Client: My target is a GntR family transcriptional regulator from Actinomycetes: MADTTWSSVSAPYVRPRKSGEPDAWAEEAAQRGHVGTHQLREVCEVQPPREVAQALNLSQGDVAVVRRRLVLLDGRPIELTDSYYPVAIASGTPLAETRKIPGGAITMLAKLGHEPRETEEGVRARPATDQERQLLEIQPEEWVLVLTRILRTDNGAPIEATVMTMIADGRELRYKMIM

The starting design is a 94-residue minibinder: MEEKFKLKSLRLKDKGDTYYAILAIDKETGKKTYAVYDLDAETFYPARTVDELKDQVRSLVPSVKDVKESQVSDPIEDEELRNIIQEQFEKFNN

In silico complex, binder last:
């Protein structure tokens, strides 16, 4: 048997959750006999990366609120997650605060009238940056998978763009489509 | 109406956030299950063993170095919280 591969699917992570329900990552990890956790690292306004700005239909120079998290498996870092929100949506809401959001950000978006109806994902691979290597506690020249997820409402308006930077070794992204 | 689990807890704090380490004992079988409840995020983190609970606490509450099962001993006084926790352990154990 080769080294254990962690296969991930997106659907549980893009639906609103009720108060008191399990965290989606923790639930996925527990089903496989592991401990999944995450930590909020930072919430601030930034000029987003060009790819994110385009995904959110932002003009050059516009800012977005970013919520940065570290994702852990059995206490070890495995992923950096940066979720970006247009200031028009996030300003003056819990999304823009350096505090946890009861039920999570997707639930808050729904409460604010921004129901996710469509998800779009892109995946690429590259070597980790120096900062990513430090935060993920990985060796030089190790690679990452970078998954970008855009959530949109039923009228096509983007409400969240998330950049997930995952340790590539031992990670599989699995998609099932109904044709 | 009768609760299915005897609940024991330990309140933990980290950077102004409140967590509970929880031990649930099935009143009929005596089976133990565990969780961390993040009060501020209103989020349940289930665990099957005390070692998994310790791993969760270490990861979620980094200011706490160690938690022993014997420290998880307080009742949960808040009725609403207790009801939430009872429901989640029922789901986790089914």
């Amino acid at each position: 048997m080769a080294d254990t591969t962690w296969s991930s699917v997106s659907a549980p992570y893009v639906r609103p959750r009720k108060s008191g329900e399990p965290d989606a990552w923790a639930e996925e990890a527990a089903q496989r006999g592991h401990v999944g956790t995450h930590q909020l690292r930072e919430v601030c306004e930034v000029q987003p990366p060009r790819e994110v700005a385009q995904a959110l239909n932002l003009s050059q120079g516009d800012v977005a609120v970013v919520r940065r998290r570290l994702v852990l498996l059995d206490g070890r870092p495995i992923e950096l997650t940066d979720s970006y929100y247009p200031v028009a949506i996030a300003s003056g809401t819990p999304l823009a605060e350096t505090r946890k959001i009861p039920g999570g950000a997707i639930t808050m978006l729904a409460k604010l009238g921004h129901e996710p109806r469509e998800t779009e994902e892109g995946v690429r691979a590259r070597p980790a940056t120096d900062q990513e290597r430090q935060l993920l506690e990985i060796q030089p020249e190790e690679w990452v998978l970078v998954l970008t997820r855009i959530l949109r409402t039923d009228n096509g308006a983007p409400i969240e763009a998330t950049v997930m930077t995952m340790i590539a070794d031992g990670r599989e992204l699995r998609y099932k489509m109904i044709m | 109406m009768e609760e299915k689990f005897k609940l024991k807890s330990l309140r933990l704090k980290d950077k102004g956030d409140t967590y509970y380490a929880i031990l649930a004992i099935d009143k009929e079988t005596g089976k133990k299950t565990y969780a961390v409840y993040d009060l501020d995020a209103e989020t349940f983190y289930p665990a099957r063993t005390v070692d998994e609970l310790k791993d969760q606490v270490r990861s979620l509450v980094p200011s706490v170095k160690d938690v022993k099962e014997s420290q998880v001993s307080d009742p949960i006084e808040d009725e609403e919280l207790r009801n939430i926790i009872q429901e989640q352990f029922e789901k986790f154990n089914n």

How does it sit?

Consultant: All the structures and binding outcomes here come from computation, and none is measured. The binder's fourth strand runs along a target loop, with binder E42 and F44 making backbone hydrogen bonds to target G20, E21 and D23. Nearby, binder D17 and D38 form salt bridges with target K100, and binder Y19 hydrogen-bonds to it. The binder's first helix lays positions 52, 55, 56, 59 and 60 across target V35 and T37. Each design is compared with the parent, meaning the best so far.

Client: What happens with Y to Q at position 19 and D to R at position 38, in the binder's second and third strands?

Consultant: The pair is predicted to be deleterious, so the parent stays. Both original residues engage target K100, whereas the variant cannot be placed reliably. Arginine probably puts a repelling charge beside that lysine, and glutamine may not reach it, but the swaps are not separated.

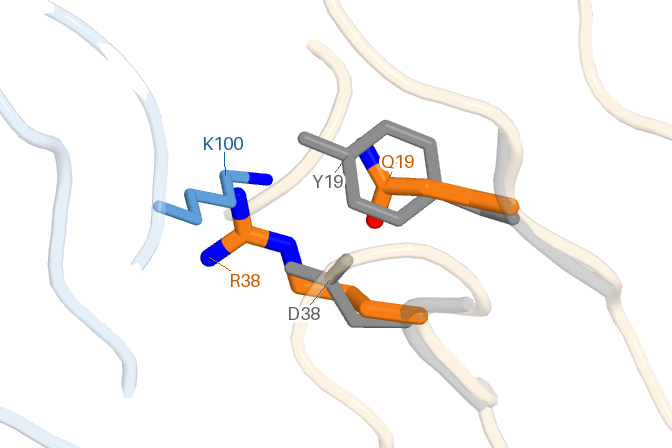
Y to Q at position 19 and D to R at position 38 are laid onto the parent's pose near target K100, with old side chains gray, new ones orange and target residues blue. These views use one predicted model apiece and draw its polar contacts as dashes; only those that persist from model to model count as bonds in the text.

Client: And F to Y at position 44 with E to D at position 52?

Consultant: That is predicted to be neutral, and neither swap is kept. Binder Y44 still rests against target P22, though its backbone bond to E21 goes, and binder D52 still meets target V35. Keeping a ring and an acid seems to preserve the basic fit.

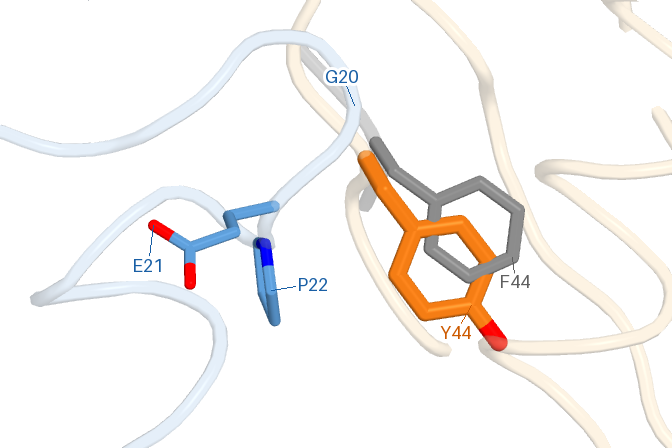
F to Y at position 44 is shown with target G20, E21 and P22.

Client: What about Q to L at position 56 and S to Q at position 59, in the first helix?

Consultant: This design is predicted to bind far more tightly and becomes the parent. Position 56 touches target V35 before and after, but leucine plausibly gives that valine a better hydrophobic partner. Binder Q59 keeps serine's hydrogen bond and packing with target T37, while a backbone bond to target Q39 disappears. Neither swap can take the credit alone.

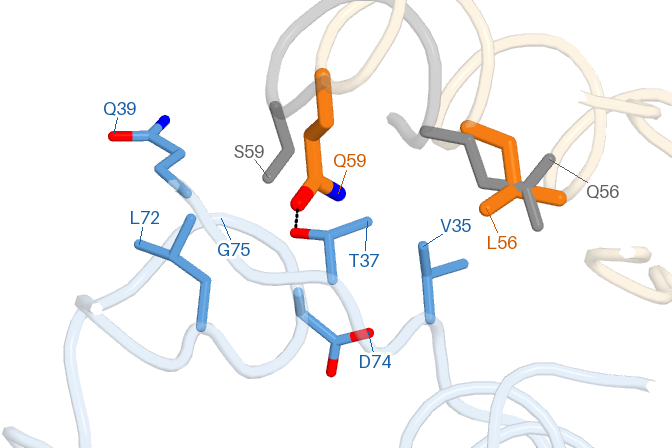
Q to L at position 56 and S to Q at position 59 appear with target V35, T37, Q39, L72, D74 and G75.

Client: How does L to H at position 56 fare?

Consultant: It is predicted to diminish binding sharply, so L56 stays. Leucine sits against target V35, but with histidine no dependable binding arrangement emerges. A rigid, polar ring probably suits that hydrophobic spot poorly.

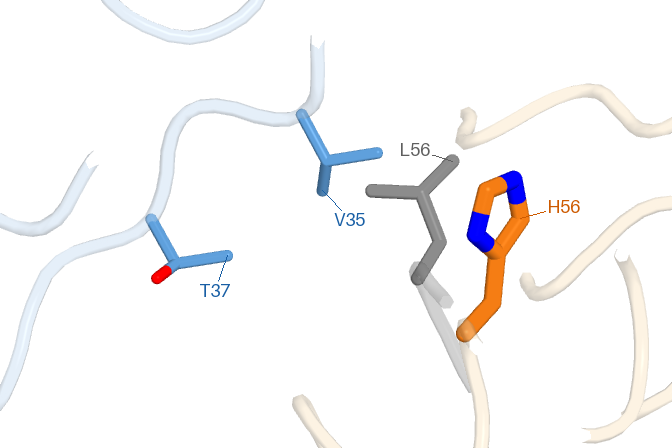
L to H at position 56 is shown beside target V35 and T37.

Client: And Q to M at position 59?

Consultant: The design is predicted to bind more weakly, and Q59 remains. Methionine gives up the hydrogen bond to target T37 and lies against V35, D74 and G75 instead. Binder F44 also loses its backbone bonds to the target loop, so the cost may come from a wider shift in the fit.

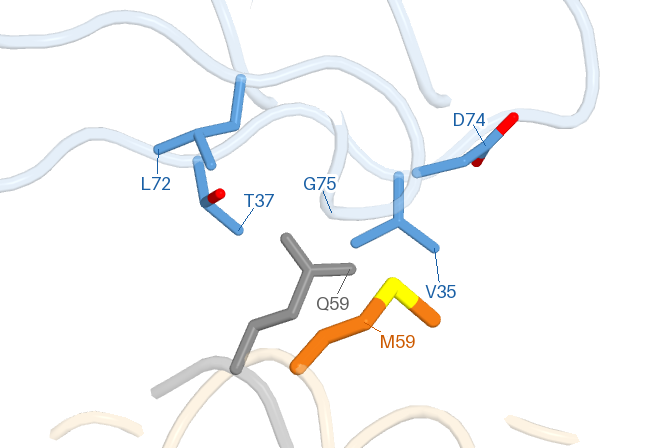
Q to M at position 59 appears among target V35, T37, L72, D74 and G75.

Client: What does E to Q at position 52 do?

Consultant: This swap is predicted to be beneficial and is carried forward. Glutamine keeps the contact with target V35 and adds a hydrogen bond to the backbone of target G33. The likely reason is that an amide can donate to a backbone carbonyl, which charged glutamate and aspartate cannot.

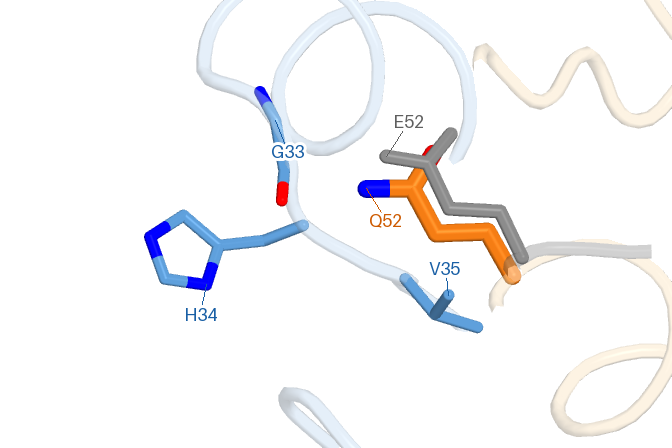
E to Q at position 52 is shown with target G33, H34 and V35.

Client: What about P to F at position 46, in the fourth strand?

Consultant: It is predicted to diminish binding, so the parent stands. There, proline nestles against A26, E27 and A30 of a target helix. Phenylalanine meets target P22 instead, and binder Y37 and D55 lose their target contacts. The large ring may not fit where proline does.

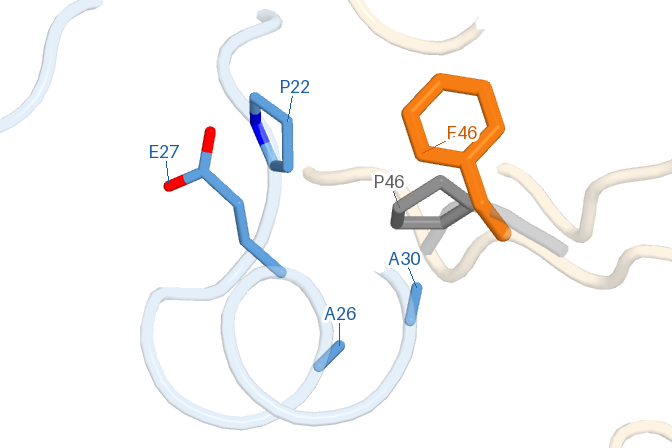
P to F at position 46 appears with target P22, A26, E27 and A30.

Client: And P to V at position 46?

Consultant: That is predicted to be strongly deleterious, and proline stays. Valine only grazes target A30, leaving A26 and E27, and binder F44 loses its backbone bond to target E21. Since small and large hydrophobic replacements both fall short, proline's particular shape or backbone constraint probably matters.

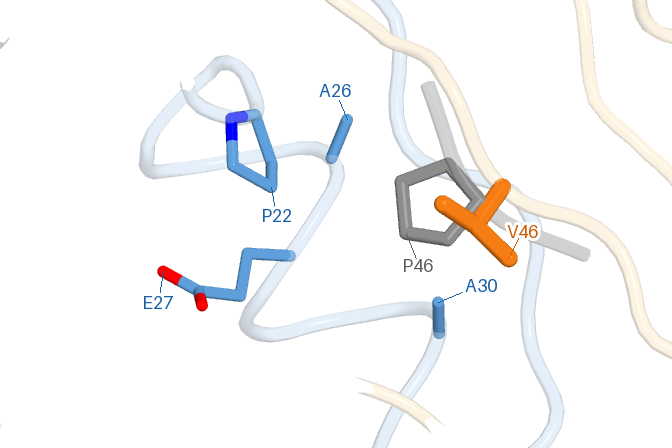
P to V at position 46 is shown with target P22, A26, E27 and A30.

Client: How about R to Q at position 48, in a loop, with L to M at position 56?

Consultant: Predicted binding is about unchanged, so neither is adopted. Position 48 trades a hydrogen bond to target Q31 for one to the backbone of A30. Methionine covers target V35 as leucine does, suggesting that another sizeable hydrophobic side chain can serve there.

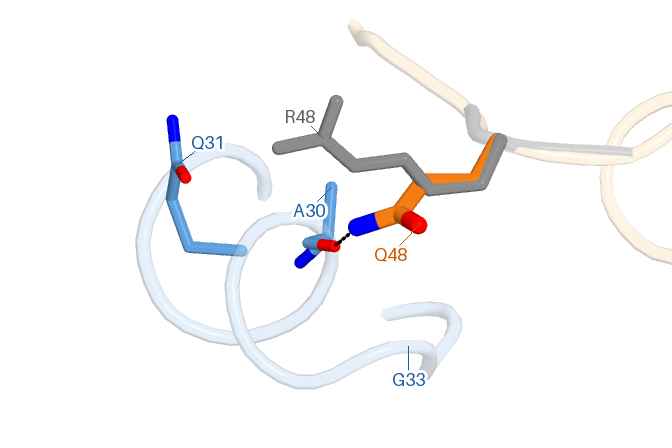
R to Q at position 48 appears near target A30, Q31 and G33.

Client: What comes of F to V at position 44 with L to F at position 60?

Consultant: This design is predicted to bind more weakly and is set aside. Binder V44 keeps the backbone bonds but loses the ring's contact with target P22, while position 60 still touches target T37. Aromatic rings stack well against proline, so that loss is a plausible cause, though extra bulk at 60 could contribute.

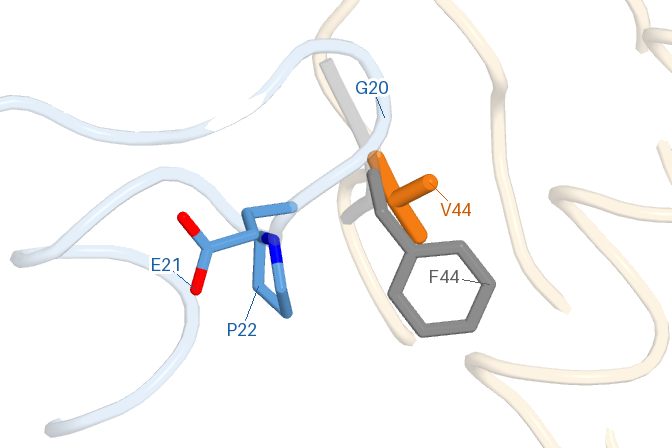
F to V at position 44 is shown beside target G20, E21 and P22.

Client: And Y to I at position 45, in the fourth strand?

Consultant: The swap is predicted to be neutral, and Y45 is retained. Tyrosine lies against target D23 and A26, whereas isoleucine just brushes V35, G36 and T37. Neighboring binder residues lose contacts too, so the contacts do not explain why the outcome holds steady.

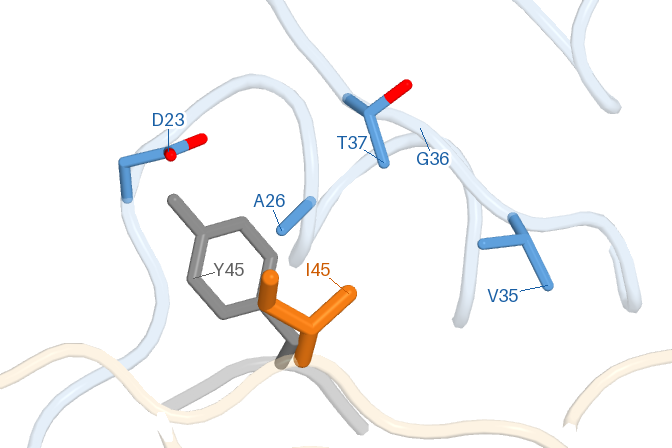
Y to I at position 45 appears with target D23, A26, V35, G36 and T37.

Client: What about D to L at position 55 with N to Q at position 94?

Consultant: Together they are predicted to boost binding, and both enter the parent. Binder D55 touches target V35, while leucine reaches target D74 as well. It may help by covering more of the valine and removing a negative charge near that aspartate. Position 94, at the binder's end, has no lasting target contact either way, so 55 is the likelier contributor, although it is not isolated.

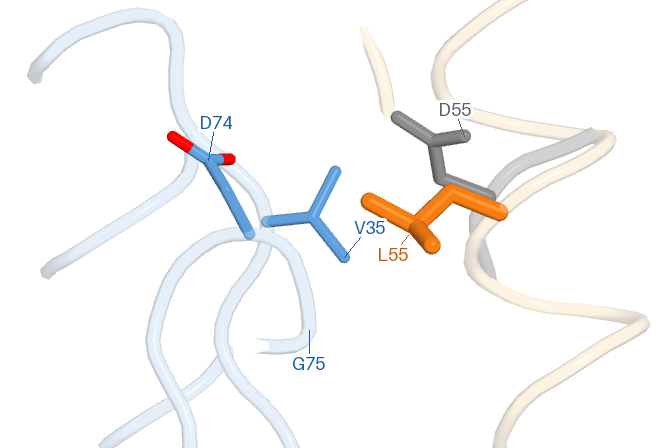
D to L at position 55 is shown with target V35, D74 and G75.

Client: How do A to S at position 41, in a loop, and Q to L at position 59 fare?

Consultant: They are predicted to be neutral, leaving the parent as it is. Binder S41 stays against target K100 but loses the backbone bond to G103. Binder L59 cannot hydrogen-bond to target T37, yet still touches it and reaches G75. Given that methionine leaves T37, staying in contact may matter more than the hydrogen bond.

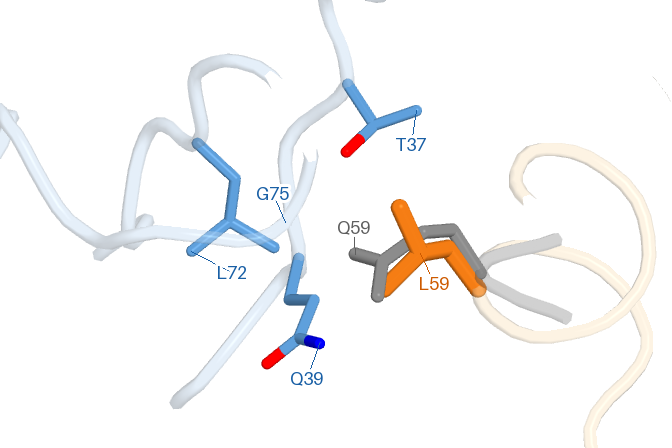
Q to L at position 59 appears among target T37, Q39, L72 and G75.

Client: And L to T at position 56 with F to L at position 92, in the second helix?

Consultant: The combination is predicted to be deleterious and is dropped. Threonine scarcely reaches target V35, and binder L92 lacks the contact that the parent's F92 makes with target A30. Both smaller side chains give up hydrophobic contact, so either could be responsible.

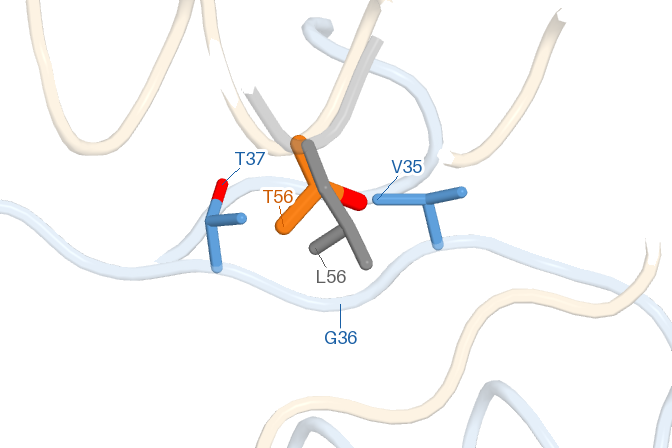
L to T at position 56 is shown beside target V35, G36 and T37.

Client: What about E to S at position 42 with L to R at position 55?

Consultant: Weaker binding is predicted, so the parent holds. Binder S42 preserves glutamate's contacts with target S19 and G20. Binder R55 still meets target V35 and D74, even adding a hydrogen bond to the D74 backbone. These contacts do not account for the decline, though a charged group may suit the valine less well than leucine does.

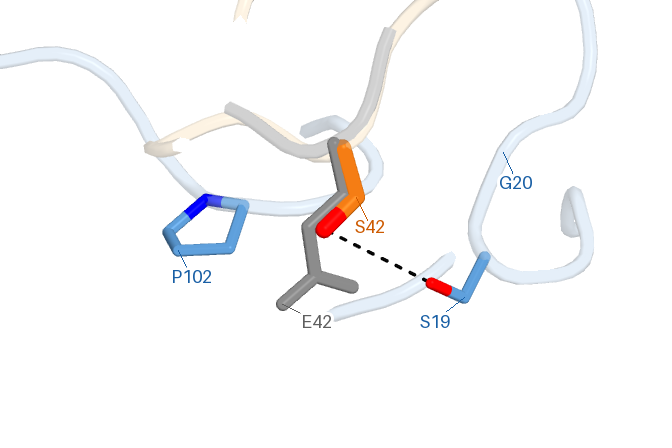
E to S at position 42 appears with target S19, G20 and P102.

Client: Which design ranks best overall?

Consultant: It is this one: MEEKFKLKSLRLKDKGDTYYAILAIDKETGKKTYAVYDLDAETFYPARTVDQLKLLVRQLVPSVKDVKESQVSDPIEDEELRNIIQEQFEKFNQ

It carries Q52, L55, L56, Q59 and Q94, has a confidently modelled interface, and is predicted to bind far more tightly than the start.

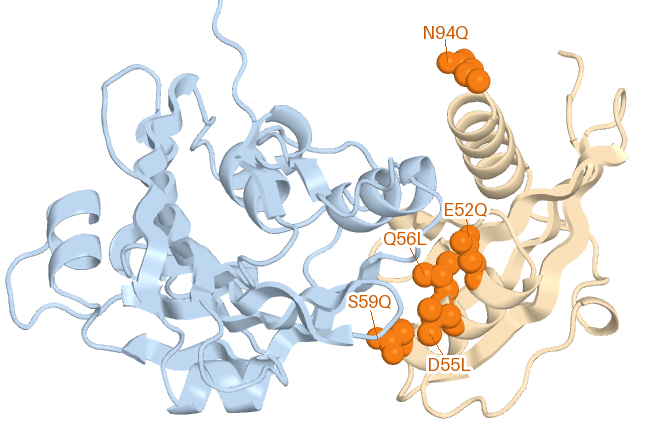
The whole final complex shows the target in pale blue, the binder in pale orange and side chains that differ from the start as orange spheres.

Client: So what does this target want from a binder?

Consultant: The predictions favor a helix that covers target V35 with hydrophobic side chains: leucine at 55, and leucine or methionine at 56. Beside them, they favor glutamine at 52 to bond with the target G33 backbone, and a residue at 59 that stays against target T37, such as glutamine or leucine.

Along the fourth strand, they favor backbone pairing with the target loop, an aromatic ring at 44 against target P22, and proline at 46 against the target helix. Binder D17, Y19 and D38 are worth keeping around target K100, as is F92 near target A30, while binder positions 41, 45 and 48 appear more tolerant.

The predictions argue most strongly against histidine at 56 and valine at 46, then phenylalanine at 46 and methionine at 59. Arginine at 38 or 55, valine at 44 and threonine at 56 also look unfavorable, though that evidence comes only from paired swaps.